# Changing a nanobody against a CBM2 domain-containing protein

The target is a CBM2 domain-containing protein from Micromonosporaceae.

Target sequence: MSHRSFAVAAGFAASLLMPVAPAAAAADEVCNIGYVTNGDTRSFTAGIVITNIGPSTLYGWTLKFSLPAGQTFINGWEADFKVDGQDVTGTSLQYNKDVQRGGSVTVGFNAHGNATTPGPAEFRVNNYVCTTG

Starting nanobody, numbered sequentially rather than by an antibody scheme: QWQLVESGGGLVQAGGSLRLSCTASGFTLSDYAVGWYRQTAGNEREWVAWIGRGGDAYYADSVKGRFTISRDNAKNTVYLQMNSLKPEDTAVYYCAALIRIPGTREVYFYWGQGTPVTVSS

Structure prediction before any mutation:
């Protein structure tokens, strides 16, 4: 007769599964930016595709970026643009504000400056840093 | 097969008017912002006007007050009405759209073939 009941050790391992809340500024899994230009050394048009790569629908969006030195914003469409020096803010319009998962919105702008200068170093949507490319 | 086709170019005296058309086939132009560009010999293409999907219009300073961009979504067409034409408006005029290929994240400029405009003094 060799029956030994083995007592299961208390499993405290599950109590260590608390997720660390991510910092809002580190969530680059929310948005992706495609950026293209057409122009010359004096002026250009840029196209921006905002893609929702996050887990849920965006209900309204605000795009932010800074133009490199030597470029100056003129005007843009498909968003309500406001400009402060090199800093550009584009706010969604009524007809393009809701972006489903995997969905995209295209905006554009005209600028003075050299089209071949590398684009803005960083784009943000709703304060999340977007991936590029 | 997607196409943008410009028409309405020609020879006109200074002070005259022309209306250019840009008609899309193979896709719905109302889904896109559309622009007009122009190119003179030995120079780069420059933007002239843009119209958003919502109908807001934007102009280069050199044409503001003389040119009007508009869209007729039922005809799949964008227009450039050019009034008070000057010899310096002489160029080949191109329409363009900012296109996203469905299922991709890529955007690019999609061009028509161009329509020449000559303004005689």
């Amino acid at each position: 007769m060799s029956h030994r009941s083995f007592a299961v050790a208390a499993g405290f391992a599950a109590s260590l599964l608390m997720p660390v809340a991510p910092a809002a500024a580190a969530a680059d899994e929310v948005c992706n930016i495609g950026y293209v230009t057409n122009g010359d050394t004096r002026s250009f048009t840029a196209g921006i595709v905002i893609t929702n790569i996050g887990p849920s629908t965006l209900y309204g969006w605000t795009l932010k970026f800074s133009l490199p030195a030597g470029q100056t914003f003129i005007n843009g469409w498909e968003a309500d643009f406001k400009v402060d020096g090199q800093d550009v803010t584009g706010t969604s319009l009524q007809y393009n504000k809701d972006v489903q998962r995997g969905g995209s919105v295209t905006v554009g702008f005209n600028a003075h400056g050299n089209a071949t200068t590398p684009g803005p170093a960083e784009f943000r949507v709703n304060n999340y840093v977007c991936t590029t490319g | 097969q997607w196409q943008l086709v410009e028409s309405g170019g020609g020879l006109v005296q200074a002070g005259g008017s022309l209306r250019l058309s840009c008609t899309a086939s193979g896709f719905t132009l109302s889904d896109y912002a559309v622009g007009w560009y122009r190119q003179t010999a030995g120079n780069e293409r420059e933007w002239v006007a843009w119209i958003g999907r919502g109908g807001d219009a934007y102009y280069a300073d050199s044409v503001k007050g003389r040119f009007t961009i508009s869209r007729d979504n039922a005809k799949n067409t964008v227009y450039l009405q050019m009034n008070s034409l000057k010899p310096e408006d002489t160029a080949v005029y191109y329409c363009a759209a900012l296109i996203r290929i469905p299922g991709t994240r890529e955007v690019y400029f999609y061009w028509g073939q161009g329509t020449p405009v000559t303004v005689s003094s």

Every structure here, and every verdict on whether a change helps, hurts or preserves binding, is computed rather than measured.

## 1. Arg105→Glu

The binder's Arg105, in the CDR3 loop, rests against target Asn32. Does Arg105→Glu do anything to binding at all?

Yes, it is predicted to weaken it, so the starting design remains the running best. Glutamate only grazes target Asn32, Thr51 and Gly133. Its negative charge may be unwelcome here, near the end of the target chain.

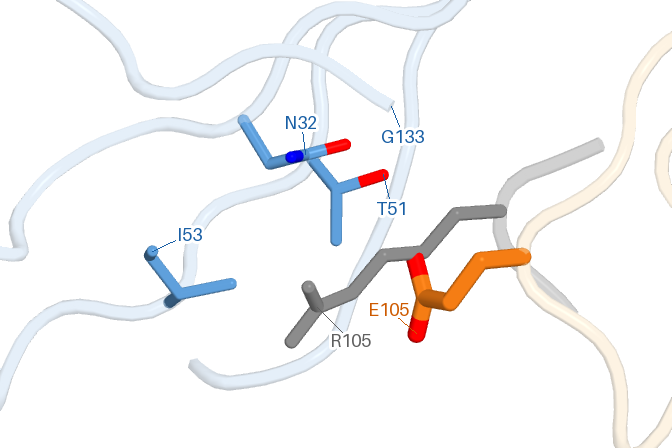
Arg105→Glu, with the old side chain in gray, the new one in orange, and target Asn32, Thr51 and Gly133 in blue. Only one of the repeated predictions is pictured each time, with dashes for its possible hydrogen bonds; the text counts only contacts that most of the models share.

## 2. Arg105→Gly

Arg105→Gly removes the side chain that meets target Asn32. Is that harmful or helpful?

Neither, apparently: predicted binding is about the same, and arginine stays. Glycine brushes target Asn32, Gly34, Val49 and Thr51, while binder Ala33 gains contact with target Glu78. The arginine seems to contribute little, which suggests that glutamate brings a penalty of its own.

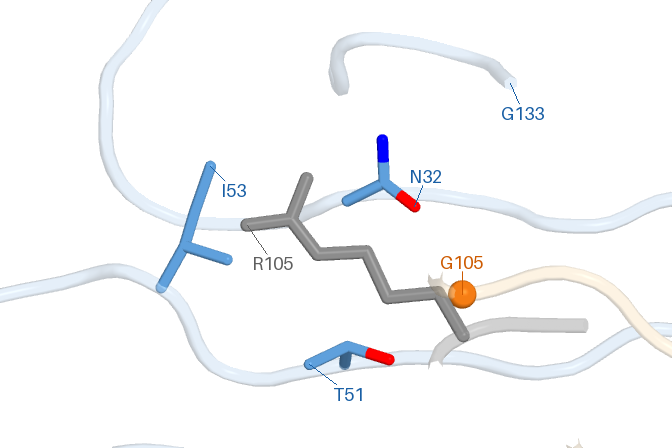
Arg105→Gly beside target Asn32, Thr51 and Gly133.

## 3. Phe109→Tyr

Further along CDR3, Phe109 lies on the target's strand residues Val36, Thr37, Asn38 and Thr45. Assume Phe109→Tyr is introduced. Is binding predicted to drop?

Yes, sharply, and phenylalanine is kept. The variant cannot be placed reliably on the target, so its contacts are unknown. Tyrosine adds only a hydroxyl, which may find neither room nor a hydrogen-bond partner.

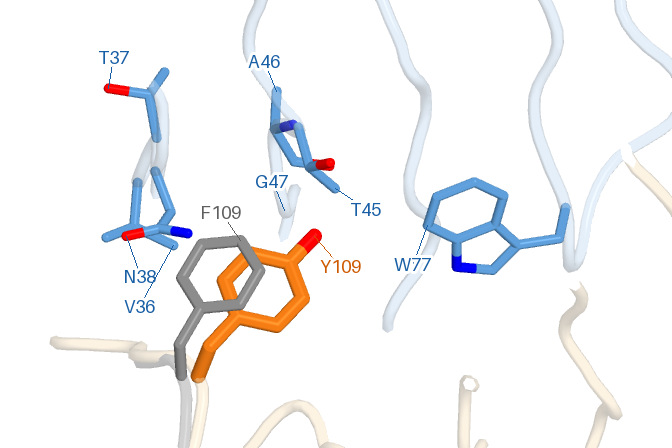
Phe109→Tyr with target Val36, Thr37, Asn38 and Thr45.

## 4. Ala33→Met

Ala33, in CDR1, sits against target Trp77. Rank Ala33→Met against the running best: which binds more strongly?

The running best does, by a wide predicted margin. Methionine keeps Trp77 and reaches the target's Glu78, Thr106 and Val107, and the binder's own Val107 picks up target Gly34. However, binder Arg53 loses its packing against target Glu78 and Tyr95, along with its salt bridge to Glu78. The longer side chain probably crowds its neighbors, so added contacts need not mean a better fit.

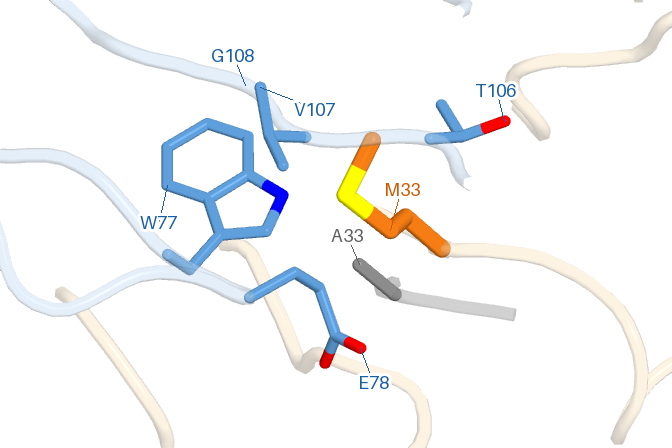
Ala33→Met among target Trp77, Glu78, Thr106 and Val107.

## 5. Phe109→Ile

Phe109→Ile puts a branched side chain in place of the binder's ring over target Val36, Thr37, Asn38 and Thr45. Does it affect binding?

Yes, predicted binding is much weaker, and the change is dropped. Isoleucine loses Thr45 and only skims the others. New contacts elsewhere, from binder Tyr37, Glu44 and Val107 to target Thr45, Gly39 and Gly34 respectively, do not compensate. Being hydrophobic seems insufficient without the ring's reach and flat shape.

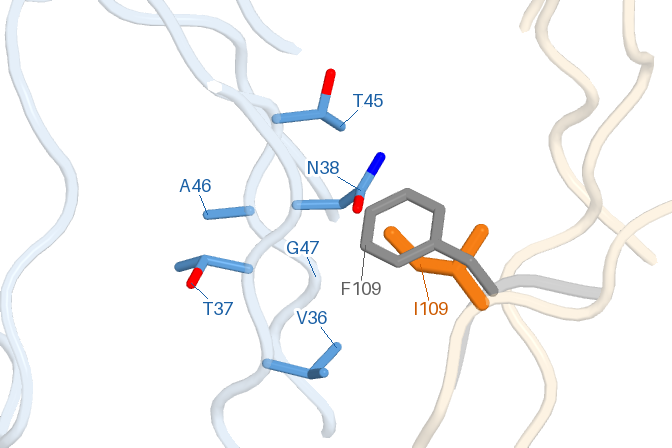
Phe109→Ile near target Val36, Thr37, Asn38 and Thr45.

## 6. Phe109→Asn

Phe109→Asn offers a small polar amide to the same target patch, Val36 through Asn38 plus Thr45. Is it harmful or helpful?

Very harmful, according to the prediction, so Phe109 stays. No trustworthy bound arrangement emerges. Asparagine is presumably too short to cover the surface the ring covers, and its amide is costly to remove from water.

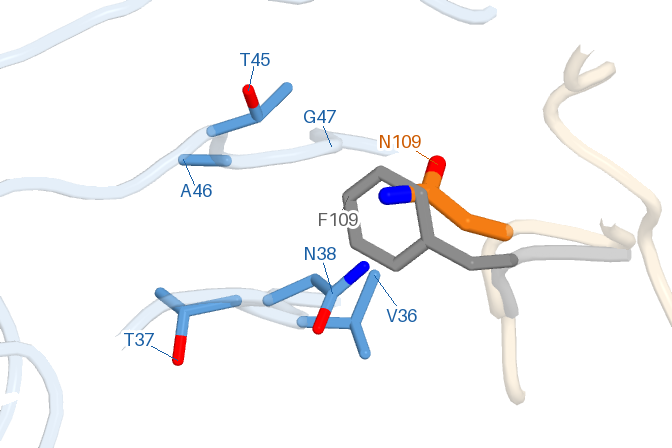
Phe109→Asn with target Val36, Thr37, Asn38 and Thr45.

## 7. Arg53→Ile

In CDR2, Arg53 leans on target Glu78 and Tyr95, forming both a salt bridge and a backbone hydrogen bond with Glu78. Suppose Arg53→Ile is made. Is binding expected to fall?

No, it is predicted to stay about level, and the running best is unchanged. Isoleucine retains the backbone bond and the packing against Glu78, but gives up the salt bridge and Tyr95. The charge pair therefore looks dispensable.

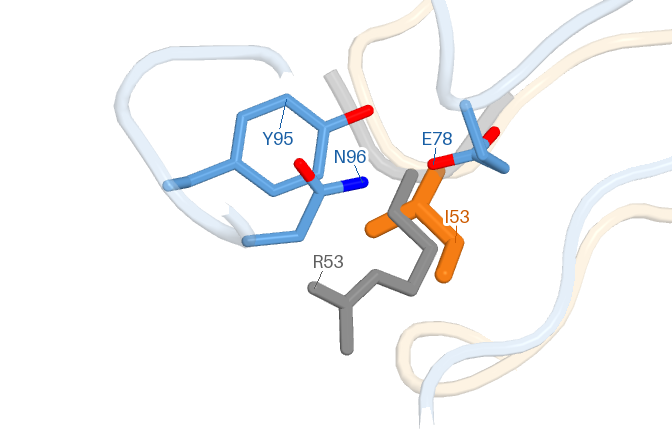
Arg53→Ile beside target Glu78, Tyr95 and Asn96.

## 8. Gly52→Phe

The neighboring CDR2 residue, Gly52, makes only glancing contact with target Trp77 and Glu78. Which binds more strongly, the Gly52→Phe design or the running best?

The running best is predicted to be far stronger and keeps its place. The variant has no dependable position on the target. A likely explanation is that glycine lets the loop approach closely, leaving no space for a ring.

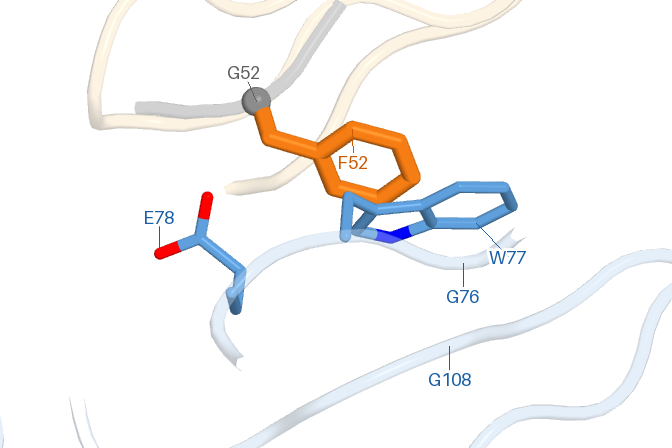
Gly52→Phe laid onto the earlier design's pose, with target Gly76, Trp77, Glu78 and Gly108.

## 9. Arg53→Asn

Arg53→Asn shortens and neutralizes the binder side chain that meets target Glu78 and Tyr95. Does that do anything to binding?

Yes, it greatly weakens predicted binding, and arginine is retained. Asparagine keeps the backbone hydrogen bond and packing with Glu78, just as isoleucine does, so the contacts do not explain the gap. Perhaps isoleucine and the stem of arginine supply nonpolar surface that asparagine lacks.

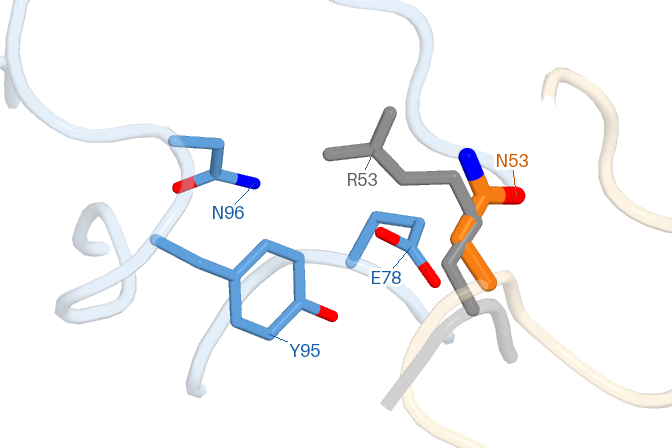
Arg53→Asn near target Glu78, Tyr95 and Asn96.

## 10. Arg53→Tyr

Arg53→Tyr places an aromatic ring where the binder's arginine touches target Glu78 and Tyr95. Does it help or hurt?

It is predicted to hurt badly and is not carried forward. The backbone hydrogen bond to Glu78 survives, but the packing and salt bridge are gone. A rigid ring may be unable to settle against Glu78 as an aliphatic chain can.

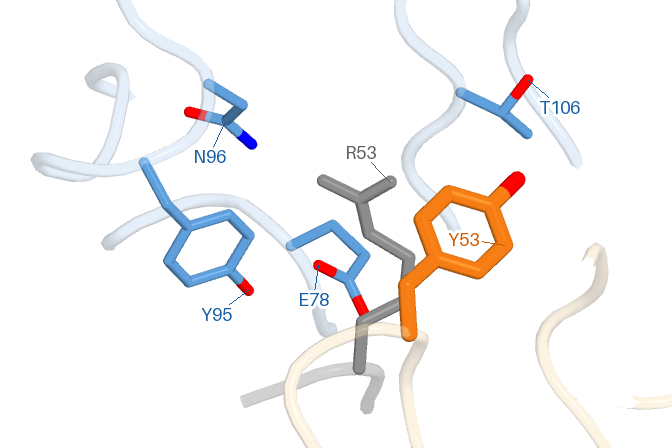
Arg53→Tyr with target Glu78, Tyr95, Asn96 and Thr106.

## 11. Arg105→Asn

Back in CDR3, Arg105 touches target Asn32 without hydrogen bonding to it. Assume Arg105→Asn is introduced. Is binding predicted to drop?

No, it is predicted to rise, and this design becomes the running best. Asparagine nestles against target Asn32 and Thr51 and hydrogen bonds to both. Elsewhere, binder Ala33 gains contact with target Glu78, while binder Arg53 loses its salt bridge. A short, neutral amide probably suits these uncharged polar partners.

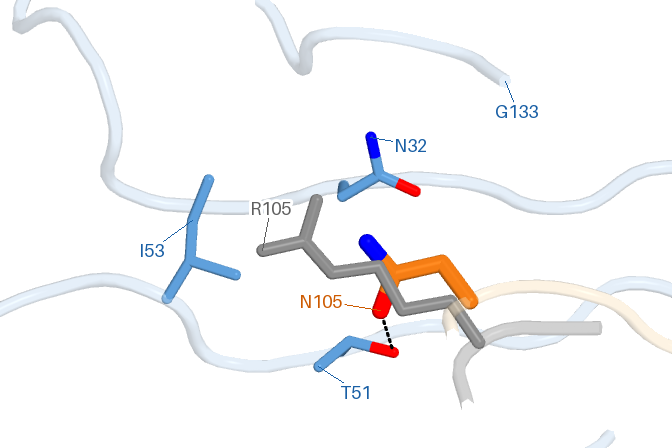
Arg105→Asn beside target Asn32, Thr51 and Gly133.

## 12. Phe109→Ser

With Asn105 in place, binder Phe109 still covers target Val36, Thr37, Asn38 and Thr45. Rank Phe109→Ser against the running best: which holds the target more tightly?

The prediction strongly favors the running best, so the ring stays. The serine design yields no convincing placement. Such a small polar side chain would presumably leave most of this patch uncovered.

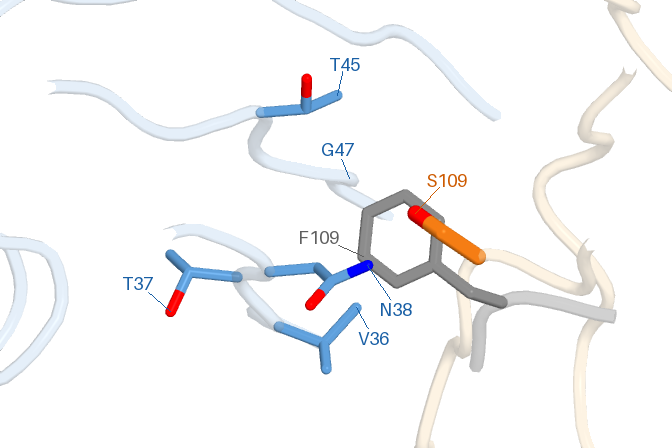
Phe109→Ser with target Val36, Thr37, Asn38 and Thr45.

## 13. Gly54→Ala

Gly54, in CDR2, makes a backbone hydrogen bond to target Tyr95 in the starting design, but only brushes it in the running best. Does Gly54→Ala do anything to binding at all?

Yes, it is predicted to strengthen it, and Ala54 joins Asn105 in the running best. Alanine also touches Tyr95 only lightly, so the contacts offer no explanation. It may steady the loop, since alanine allows fewer backbone shapes than glycine.

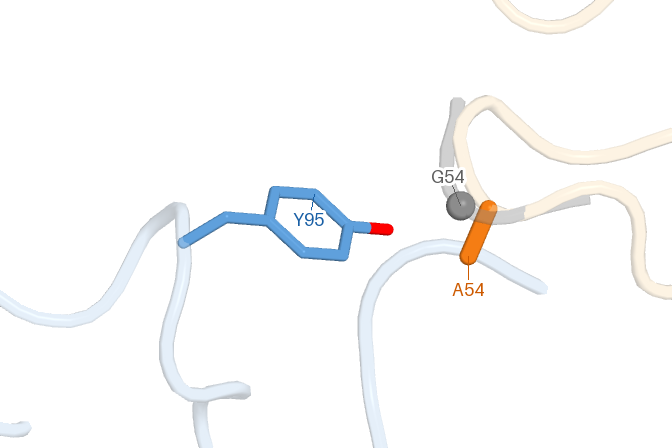
Gly54→Ala next to target Tyr95.

## 14. Val107→Pro

The binder's Val107, in CDR3, rests on target Val36 and Val49. Is Val107→Pro harmful or helpful?

Helpful, the prediction says, and it is added to the running best. Proline keeps both valines and also meets target Gly34, Tyr35, Gly47 and Ile48. Binder Leu98 gains contact with target Trp77 and Thr106. The target's glycines probably leave a shallow hollow that suits the compact ring, and proline may stiffen the loop as well.

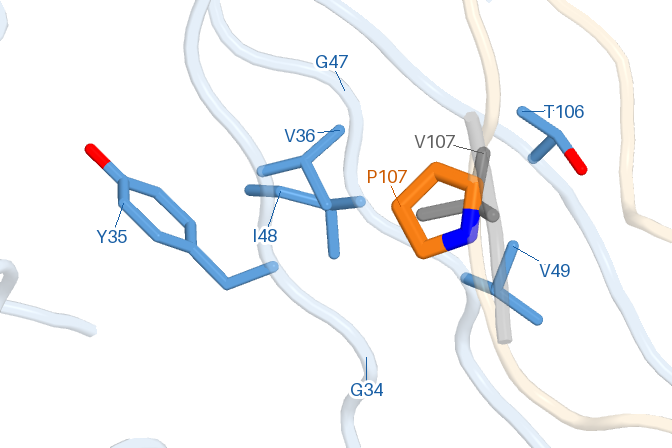
Val107→Pro with target Gly34, Tyr35, Val36, Gly47, Ile48 and Val49.

## 15. Asn105→Arg

Binder Asn105 sits against target Asn32 and Thr51, hydrogen bonding to each. Suppose Asn105→Arg restores the starting residue. Is binding predicted to drop?

No, it is predicted to stay about level, and the running best keeps asparagine. Arginine lacks the hydrogen bonds but now lies against Thr51 as well as Asn32. That broader contact may compensate, which suggests that asparagine's advantage depends on the rest of the binder.

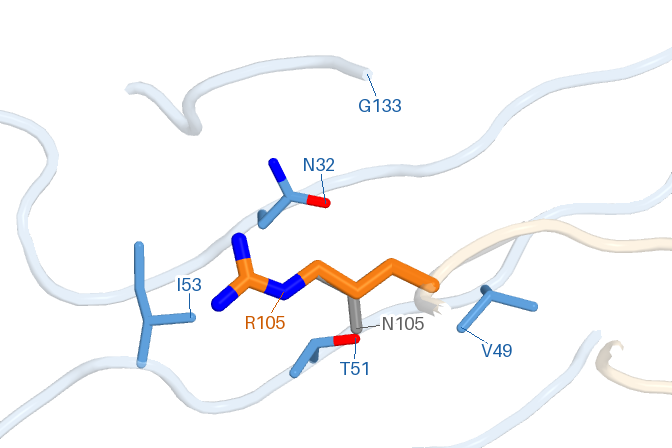
Asn105→Arg near target Asn32, Val49 and Thr51.

## The best design and what the target wants

The best design overall carries Gly54→Ala, Arg105→Asn and Val107→Pro. It is predicted to bind far better than the start, and its interface is modelled with confidence.

Final sequence: QWQLVESGGGLVQAGGSLRLSCTASGFTLSDYAVGWYRQTAGNEREWVAWIGRAGDAYYADSVKGRFTISRDNAKNTVYLQMNSLKPEDTAVYYCAALIRIPGTNEPYFYWGQGTPVTVSS

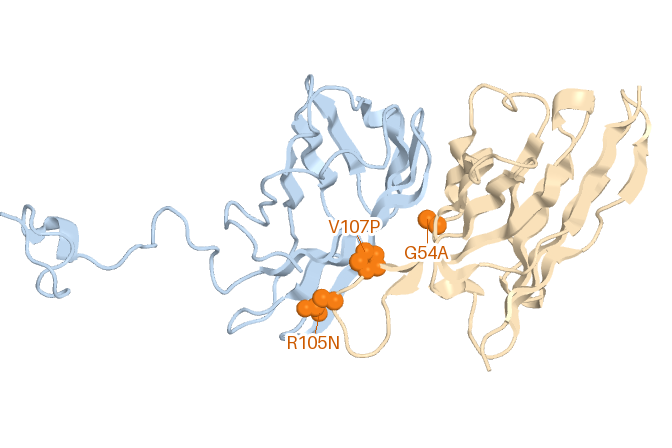
The whole final complex, with the target in pale blue, the binder in pale orange and the side chains that differ from the start as orange spheres.

The predictions favor a CDR3 that fits closely over the target's strands. That means phenylalanine at binder position 109, over target Val36 through Asn38 and Thr45, and proline at 107, beside target Gly34 and Gly47. At binder position 105, asparagine suits target Asn32 and Thr51, though arginine does about as well once Ala54 and Pro107 are present.

Around target Trp77, Glu78 and Tyr95, they favor small binder residues: Ala33, Gly52 and Ala54. Position 53 accepts arginine or isoleucine, so aliphatic packing seems to matter more than charge.

Other modelled contacts go untested. Binder Trp50, Tyr58 and Leu98 gather around target Trp77, and binder Arg100 hydrogen bonds to target Ser104. The framework's Tyr37, Glu44, Glu46, Trp47 and Trp111 meet target Thr45, Asp40, Arg42, Asn110 and Asn38 respectively.

On the binder, the predictions argue against bulk at 33 or 52, asparagine or tyrosine at 53, glutamate at 105, and every replacement tried for Phe109, even one as similar as tyrosine.